Fitting a minibinder to a Yaniella STAS/SEC14 protein

A bulky tryptophan stood out at the binding site of the STAS/SEC14 domain-containing protein from Yaniella, on a largely helical surface of hydrophobic side chains and scattered charges. Against this target, a 92-residue helical minibinder went through a series of trials, each built on and compared with the best version so far, the working design. Every structure was modeled, and every verdict on binding was a prediction rather than a measurement.

Target sequence: MIDSLQLNDNLITIKVSGTVDRDDWQQVTDMVNEALEHHERVSVLADLTHLDSFTAGAVYEDTKLGIKNLGSLDHFDKIAVLTEQQWLERGAQVAEKLLPNVDVRVFDTAETQQAHRWVTNAS

Starting binder sequence: SEELKRRVERALEQFRRTNERQFERFRRNPGRYSPEQRRLLLAPFAFFRFFPGGALQHLAERADELSEEDRRDIERILDLFDEVIRRLERLQ

Backbone model:
């Protein structure tokens, strides 16, 4: 579920817990689209500290969105992810190699203020 | 059930092998890839490459607990993976 979802300027801040489903993912997608109506690039701070799982519906929507938006990945500036999971760190390394205009970084769950400072700092 | 779990496991392994092969080719000679080809390497795993795969495998391990709607969504994901794999293989 989404615990909080906020748009401030070009920054989307999201905190989730438990299970993220299709409706949760749609809310995030809608906010990204809203932000892009007013900004060239969007940054994201995602607190996944208490995330347990995604539903099949959420995974489907994420996969479909990724395919649909192959040409629009330049619309993201910085993405900060709060998590303890090693596999997210590997994903960030891959994303940085393929997306030279997008910075993706993983922070420990105790580093919330550091993540916020980093994601709001202009590149 | 077990058939869905096996289908998911095979698709994820095929995608992993194809993606790793294409990444290694890209790493050796990035200048040979057009912007469109680079974007295809990022499909559907742009920001969530390991999230969808890990989440999909977790769902498949719980196959007996899945609703019929969940099973249909997994099948749709597998169809998307097949299409992306075909497009990646055509890069060569």
């Amino acid at each position: 579920m989404i615990d909080s979802l906020q748009l401030n300027d070009n920054l989307i801040t999201i905190k989730v817990s438990g299970t993220v489903d299709r409706d949760d993912w749609q809310q995030v997608t809608d906010m990204v689209n809203e932000a892009l109506e007013h900004h060239e690039r969007v940054s994201v701070l995602a607190d996944l500290t208490h995330l347990d799982s995604f539903t099949a519906g959420a995974v489907y929507e994420d996969t479909k969105l990724g395919i649909k938006n192959l040409g629009s990945l330049d619309h993201f500036d910085k993405i900060a992810v709060l998590t303890e999971q090693q596999w997210l760190e590997r994903g960030a390394q891959v994303a940085e190699k393929l997306l030279p205009n997008v910075d993706v970084r993983v922070f420990d769950t105790a580093e919330t203020q550091q993540a916020h400072r980093w994601v709001t700092n202009a590149s | 059930s077990e058939e869905l779990k096996r289908r998911v496991e095979r698709a994820l392994e095929q995608f992993r092998r194809t993606n790793e092969r294409q990444f290694e080719r890209f790493r050796r000679n990035p200048g040979r890839y057009s912007p469109e080809q680079r974007r295809l390497l990022l499909a559907p795993f742009a920001f969530f490459r390991f999230f969808p795969g890990g989440a999909l495998q977790h769902l498949a391990e719980r196959a007996d607990e899945l609703s019929e709607e969940d099973r249909r969504d997994i099948e749709r994901i597998l169809d998307l993976f097949d299409e992306v794999i075909r497009r990646l293989e055509r890069l060569q």

At the start, the binder's second helix reached target residues including Phe54, Leu73 and Leu98. Its third helix lay along the target from Ala56 to Ile67, and binder Asp73 formed a salt bridge with target Arg22.

Trial 1, p.Ala43Leu, made no appreciable difference in silico and was not kept. On the binder's second helix, alanine had only grazed target Leu70, whereas leucine rested against it and Ile67. That added hydrophobic contact was apparently not enough by itself.

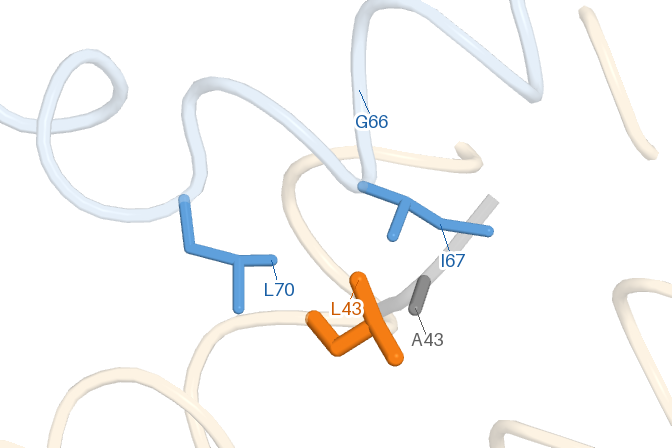
Binder p.Ala43Leu, with the old side chain in gray, the new one in orange, and target Gly66, Ile67 and Leu70 in blue. Only one of the repeated predictions is pictured each time, with dashes for its possible hydrogen bonds; some don't hold up in repeat predictions, and the text doesn't count them.

Trial 2, p.Phe50Asp + p.Val84Ala, performed on a par with the working design in silico and was set aside. Binder Phe50 had brushed target Trp87, Arg90 and Gly91, while aspartate found no lasting partner. On the third helix, alanine still met target Ile67 as valine had, so perhaps little was surrendered.

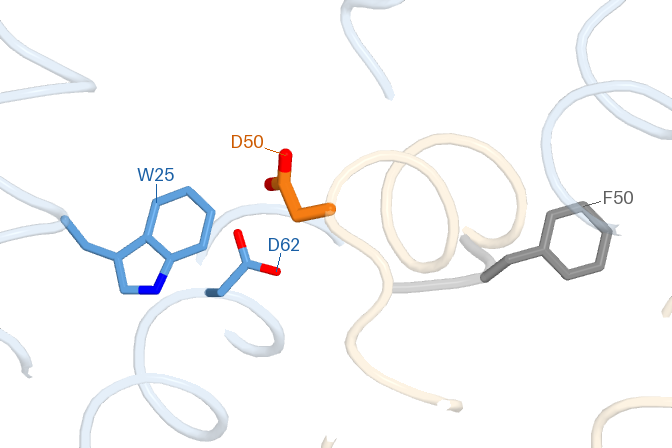
Binder p.Phe50Asp near target Trp25 and Asp62, with the old binder laid onto the new pose.

Trial 3, p.Pro44Gln + p.Leu80Phe, was predicted to destabilize the complex and was dropped. Binder Pro44 had lacked a steady partner, but Leu80 had nestled among target Tyr60, Thr63, Lys64 and Ile67. A rigid ring may have fitted poorly there, though the variant could not be placed reliably enough to tell.

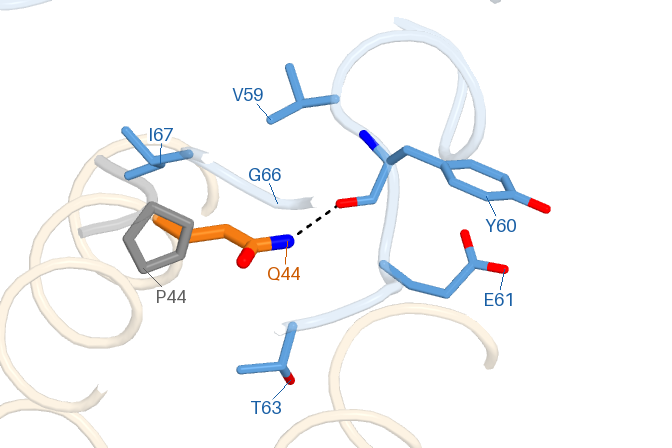
Binder p.Pro44Gln with target Val59, Tyr60, Thr63 and Ile67.

Trial 4, p.Leu42Arg, outperformed the starting binder by a wide margin in silico and became the working design. Leucine on the second helix had leaned on target Leu73 and Leu98; arginine instead formed a salt bridge with target Asp74. Its long, positively charged side chain probably suited this acidic edge of a hydrophobic patch.

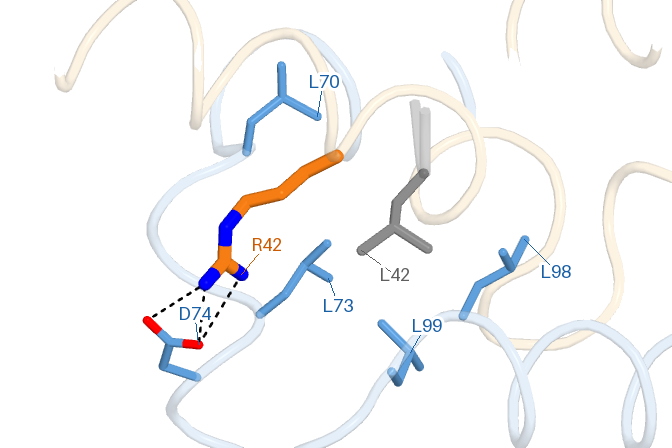
Binder p.Leu42Arg among target Leu70, Leu73, Asp74, Leu98 and Leu99.

Trial 5, p.Phe51Leu + p.Asp73Asn, was expected to give a weaker binder and was discarded. Leucine retained the ring's contacts with target Leu88, Gly91 and Ala92 but fell short of Leu48 and Val81. Neutral asparagine gave up the salt bridge to target Arg22 and a hydrogen bond to the target's Gly57 backbone. Either mutation could have been responsible.

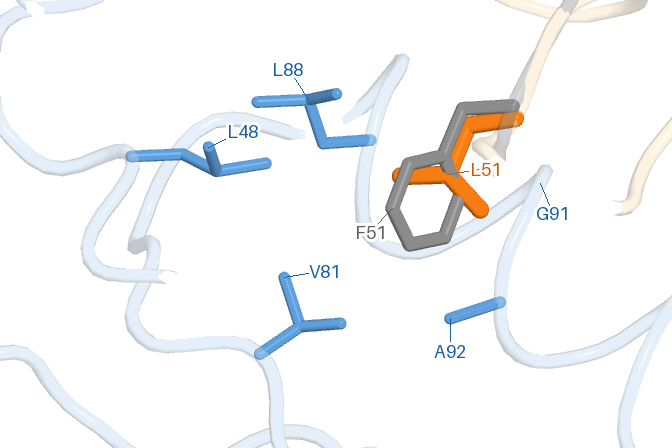
Binder p.Phe51Leu with target Leu48, Val81, Leu88, Gly91 and Ala92.

Trial 6, p.Asp70Ala, underperformed in silico, so the aspartate stayed. From the third helix it had pressed against target Ala56, which the shorter alanine scarcely reached. Binder Phe50 also lost touch with target Ile79, suggesting a looser fit beyond the mutated position.

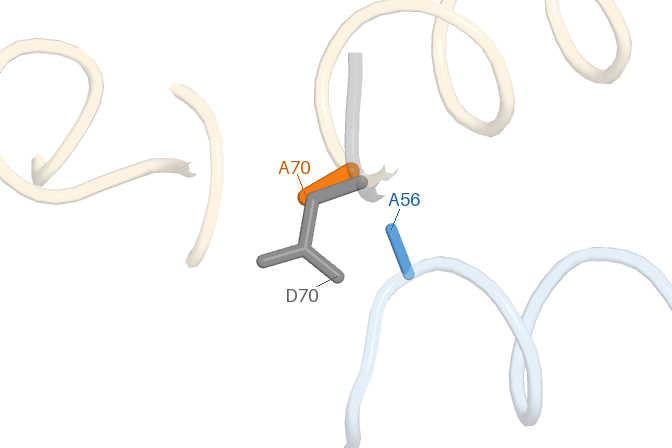
Binder p.Asp70Ala beside target Ala56.

Trial 7, p.Phe47Glu + p.Arg62His, was predicted to destabilize the complex and went no further. Binder Phe47 had covered target Thr63 and Ile67, but glutamate met only Thr63. Histidine lost the arginine's faint contact with target Asp52 and Ser53. A negative charge may have been a poor substitute for the ring, although the mutations were not tested separately.

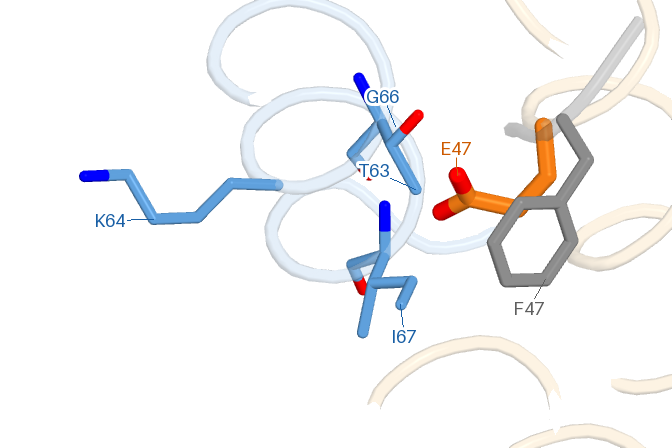
Binder p.Phe47Glu with target Thr63, Lys64, Gly66 and Ile67.

Trial 8, p.Phe50Val, left predicted binding essentially unchanged and was not adopted. In the working design, the ring lay against target Trp25, Phe76 and Ile79, while valine merely skimmed target Leu48, Leu88, Gly91 and Ala92. New contacts may have compensated: binder Phe51 reached target Trp25 and Asp62, and binder Ala55 reached target Trp87.

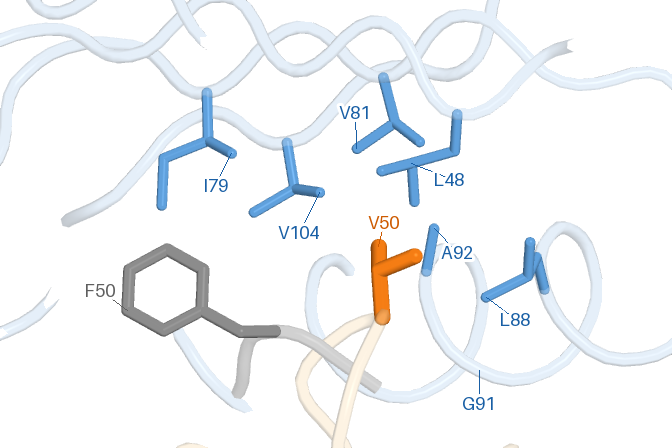
Binder p.Phe50Val with target Leu48, Ile79, Leu88, Gly91 and Ala92.

Trial 9, p.Phe47Glu + p.Phe50Leu + p.Gly54Glu, underperformed severely in silico and was rejected. The binder's phenylalanines had engaged largely hydrophobic surfaces, and its Gly54 had sat just within reach of target Trp87. Burying new acidic groups there could have been costly, but no dependable binding arrangement emerged to support that explanation.

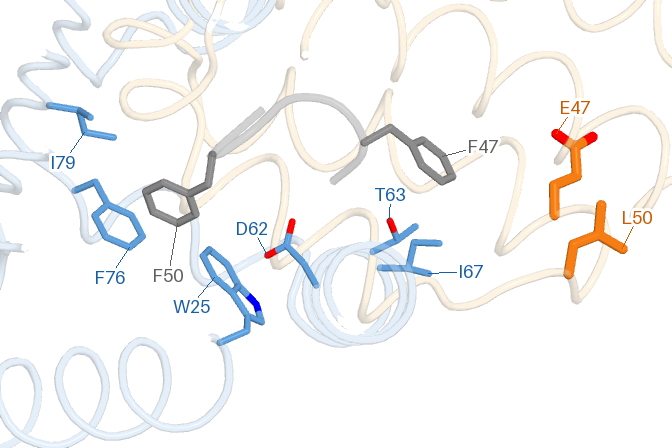
Binder p.Phe50Leu + p.Phe47Glu, laid onto the earlier design's pose, with target Trp25, Thr63, Ile67, Phe76 and Ile79.

Trial 10, p.Ala43Leu + p.Pro44Tyr + p.Phe47Arg, was predicted to stabilize the complex, and all three mutations were carried forward. The binder shifted on the target. Its Leu43 settled among target Leu70, Leu73, Asp74 and Leu99, and its Tyr44 met target Leu70, whereas proline had touched Leu98. Binder Arg47 traded the ring's contacts with target Thr63 and Ile67 for packing on Leu73 and both a salt bridge and a backbone hydrogen bond with Asp62. Meanwhile, binder Arg39 took over from Arg42 as the partner of target Asp74. The new charge pairing plausibly helped, but the credit belonged to the combination.

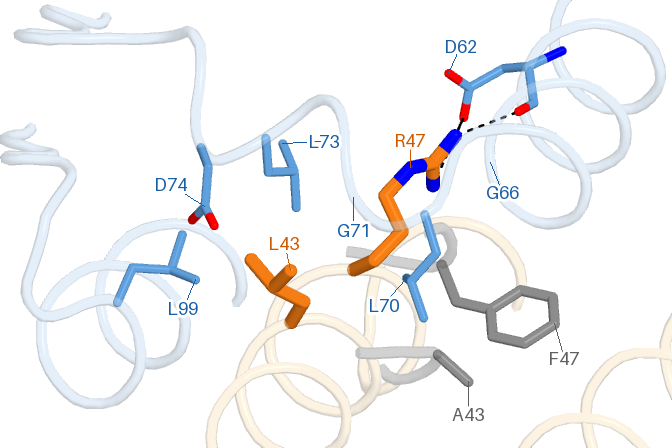
Binder p.Phe47Arg + p.Ala43Leu with target Asp62, Leu70, Leu73, Asp74 and Leu99.

Trial 11, p.Phe51Leu + p.Arg76Gly, yielded what was expected to be a stronger binder, which became the working design. Binder Phe51 had contacted target Phe54, Asp62 and Trp87, while leucine met Trp87 and Gly91. Glycine sacrificed most of the arginine's contact with target Tyr60 but removed a positive charge near target Arg22. Relief of that repulsion may have outweighed the lost packing.

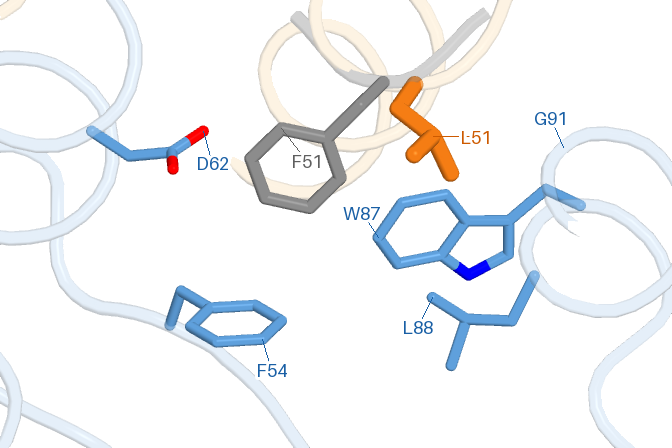
Binder p.Phe51Leu with target Phe54, Asp62, Trp87, Leu88 and Gly91.

Trial 12, p.Val84Asn, was predicted to destabilize the complex greatly, and valine was retained. Both side chains touched target Ile67, but a polar amide against a hydrocarbon likely shed water without gaining hydrogen bonds in return. That reading also fitted the earlier tolerance of nonpolar alanine. Next door, binder Glu83 lost its contact with the same isoleucine.

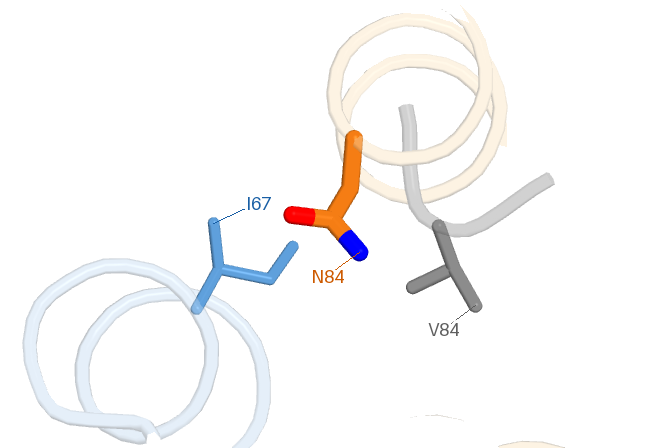
Binder p.Val84Asn beside target Ile67.

Trial 13, p.Arg47Thr + p.His58Phe, produced a variant expected to be a far weaker binder, and it was abandoned. Threonine could not reproduce the arginine's salt bridge to target Asp62, nor phenylalanine the histidine's hydrogen bond to the target's Asp52 backbone. These remained only possible causes, since the variant's position on the target was uncertain.

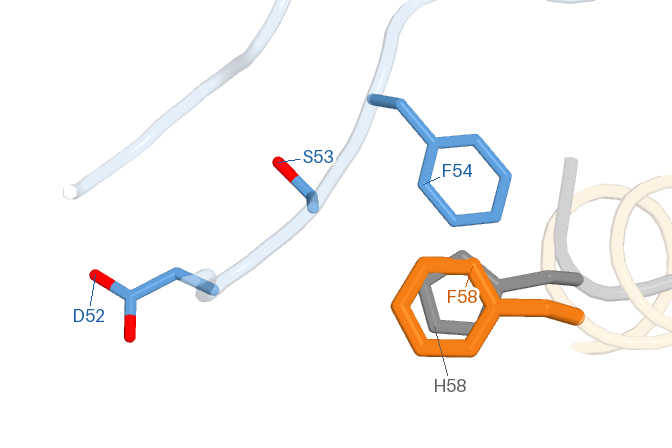
Binder p.His58Phe with target Asp52, Ser53 and Phe54.

Trial 14, p.Arg42Tyr + p.His58Asn + p.Leu59Tyr, markedly underperformed in silico, leaving the working design in place. Binder Tyr42 spread across target Leu73, Ala95, Leu98 and Leu99, where arginine had met only Leu98. Binder Tyr59 gave up the leucine's contact with target Thr55 but hydrogen-bonded to the backbone of Phe54 and Ala56. However, asparagine lost the bond to target Asp52, the binder moved, and its Leu43 came away from target Leu73 and Leu99. The large rings may have made local gains at the expense of the overall fit.

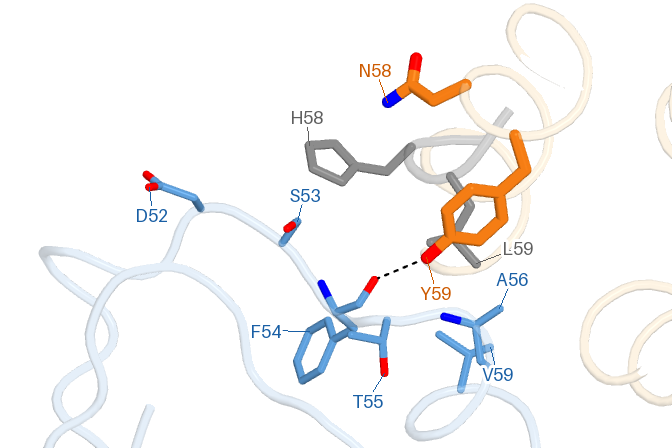
Binder p.Leu59Tyr + p.His58Asn with target Asp52, Phe54, Thr55 and Ala56.

Trial 15, p.Arg49Glu + p.His58Gln, outperformed the working design in silico and replaced it. Glutamine lay against target Trp87 instead of bonding to the Asp52 backbone, so that hydrogen bond was evidently dispensable. Neither side chain at binder position 49 held a steady contact, leaving its role unexplained. Elsewhere, binder Phe45 gained target Val94 and Leu98, and binder Phe48 gained target Thr63, suggesting a better-seated second helix.

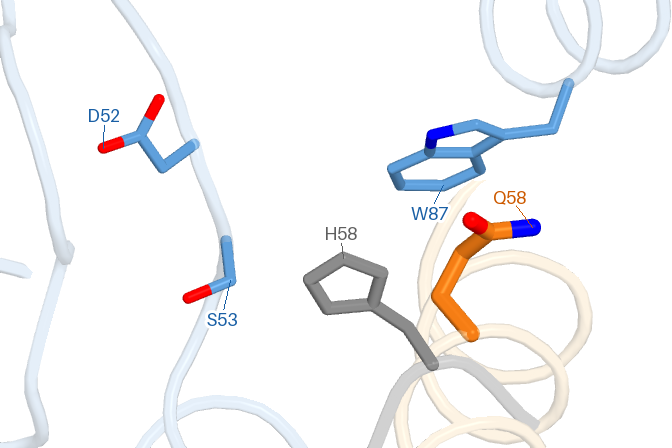
Binder p.His58Gln with target Asp52, Ser53 and Trp87.

Trial 16, p.Phe45Ile + p.Phe50Leu + p.Leu51Phe, was predicted to stabilize the complex and was kept. Binder Ile45 held on to target Leu98 but released Val94, while binder Leu50 met target Ala95 in place of Gly91 and Ala92. The restored Phe51 fitted against target Phe54, Val59, Asp62 and Trp87, where leucine had most recently touched Trp25 and Phe54. Together, the mutations may have distributed hydrophobic bulk more suitably along the helix.

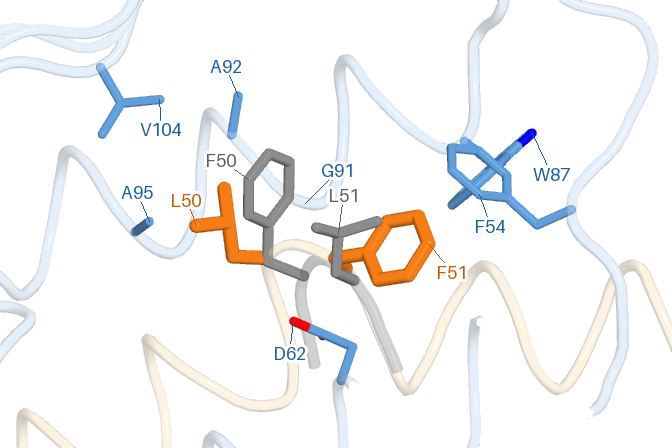
Binder p.Leu51Phe + p.Phe50Leu with target Phe54, Asp62, Trp87, Gly91, Ala92 and Ala95.

That variant was the best overall, far outperforming the start in silico with a confidently predicted interface. It carried p.Leu42Arg + p.Ala43Leu + p.Pro44Tyr + p.Phe45Ile + p.Phe47Arg + p.Arg49Glu + p.Phe50Leu + p.His58Gln + p.Arg76Gly.

Final binder sequence: SEELKRRVERALEQFRRTNERQFERFRRNPGRYSPEQRRLLRLYIARFELFPGGALQQLAERADELSEEDRRDIEGILDLFDEVIRRLERLQ

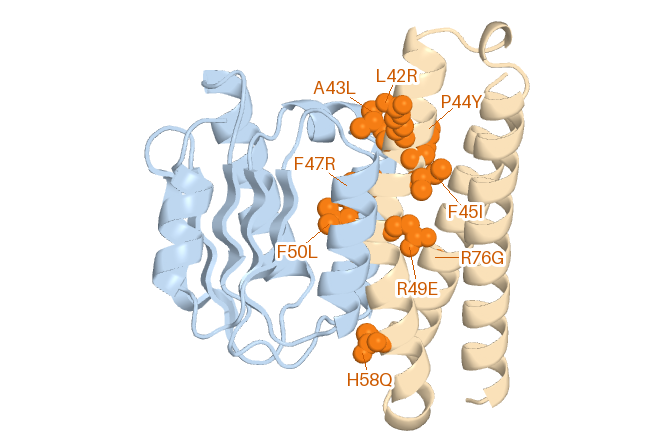
The whole final complex, with the target in pale blue, the binder in pale orange, and side chains that differ from the start as orange spheres.

For this target, the predictions favored a hydrophobic face spanning two helices, supported by matched charges. On the second helix, that meant binder Leu43 and Tyr44 against target Leu70, nonpolar residues at binder positions 45, 46 and 50 around target Ala95 and Leu98, and binder Phe51, Ala55 and Gln58 against target Trp87. On the third, the binder's aliphatic Ile77, Leu80 and Val84 followed the target helix from Val59 to Ile67. The favored charges were an arginine at binder position 39 or 42 for target Asp74, another at 47 for target Asp62, and binder Asp73 for target Arg22.

The predictions argued most directly against a polar amide at binder position 84 and against trimming binder Asp70 to alanine. More tentatively, because the evidence came from combined mutations, they disfavored glutamate at binder position 47, a positive charge near target Arg22, and aromatic replacements at binder positions 42, 58, 59 and 80.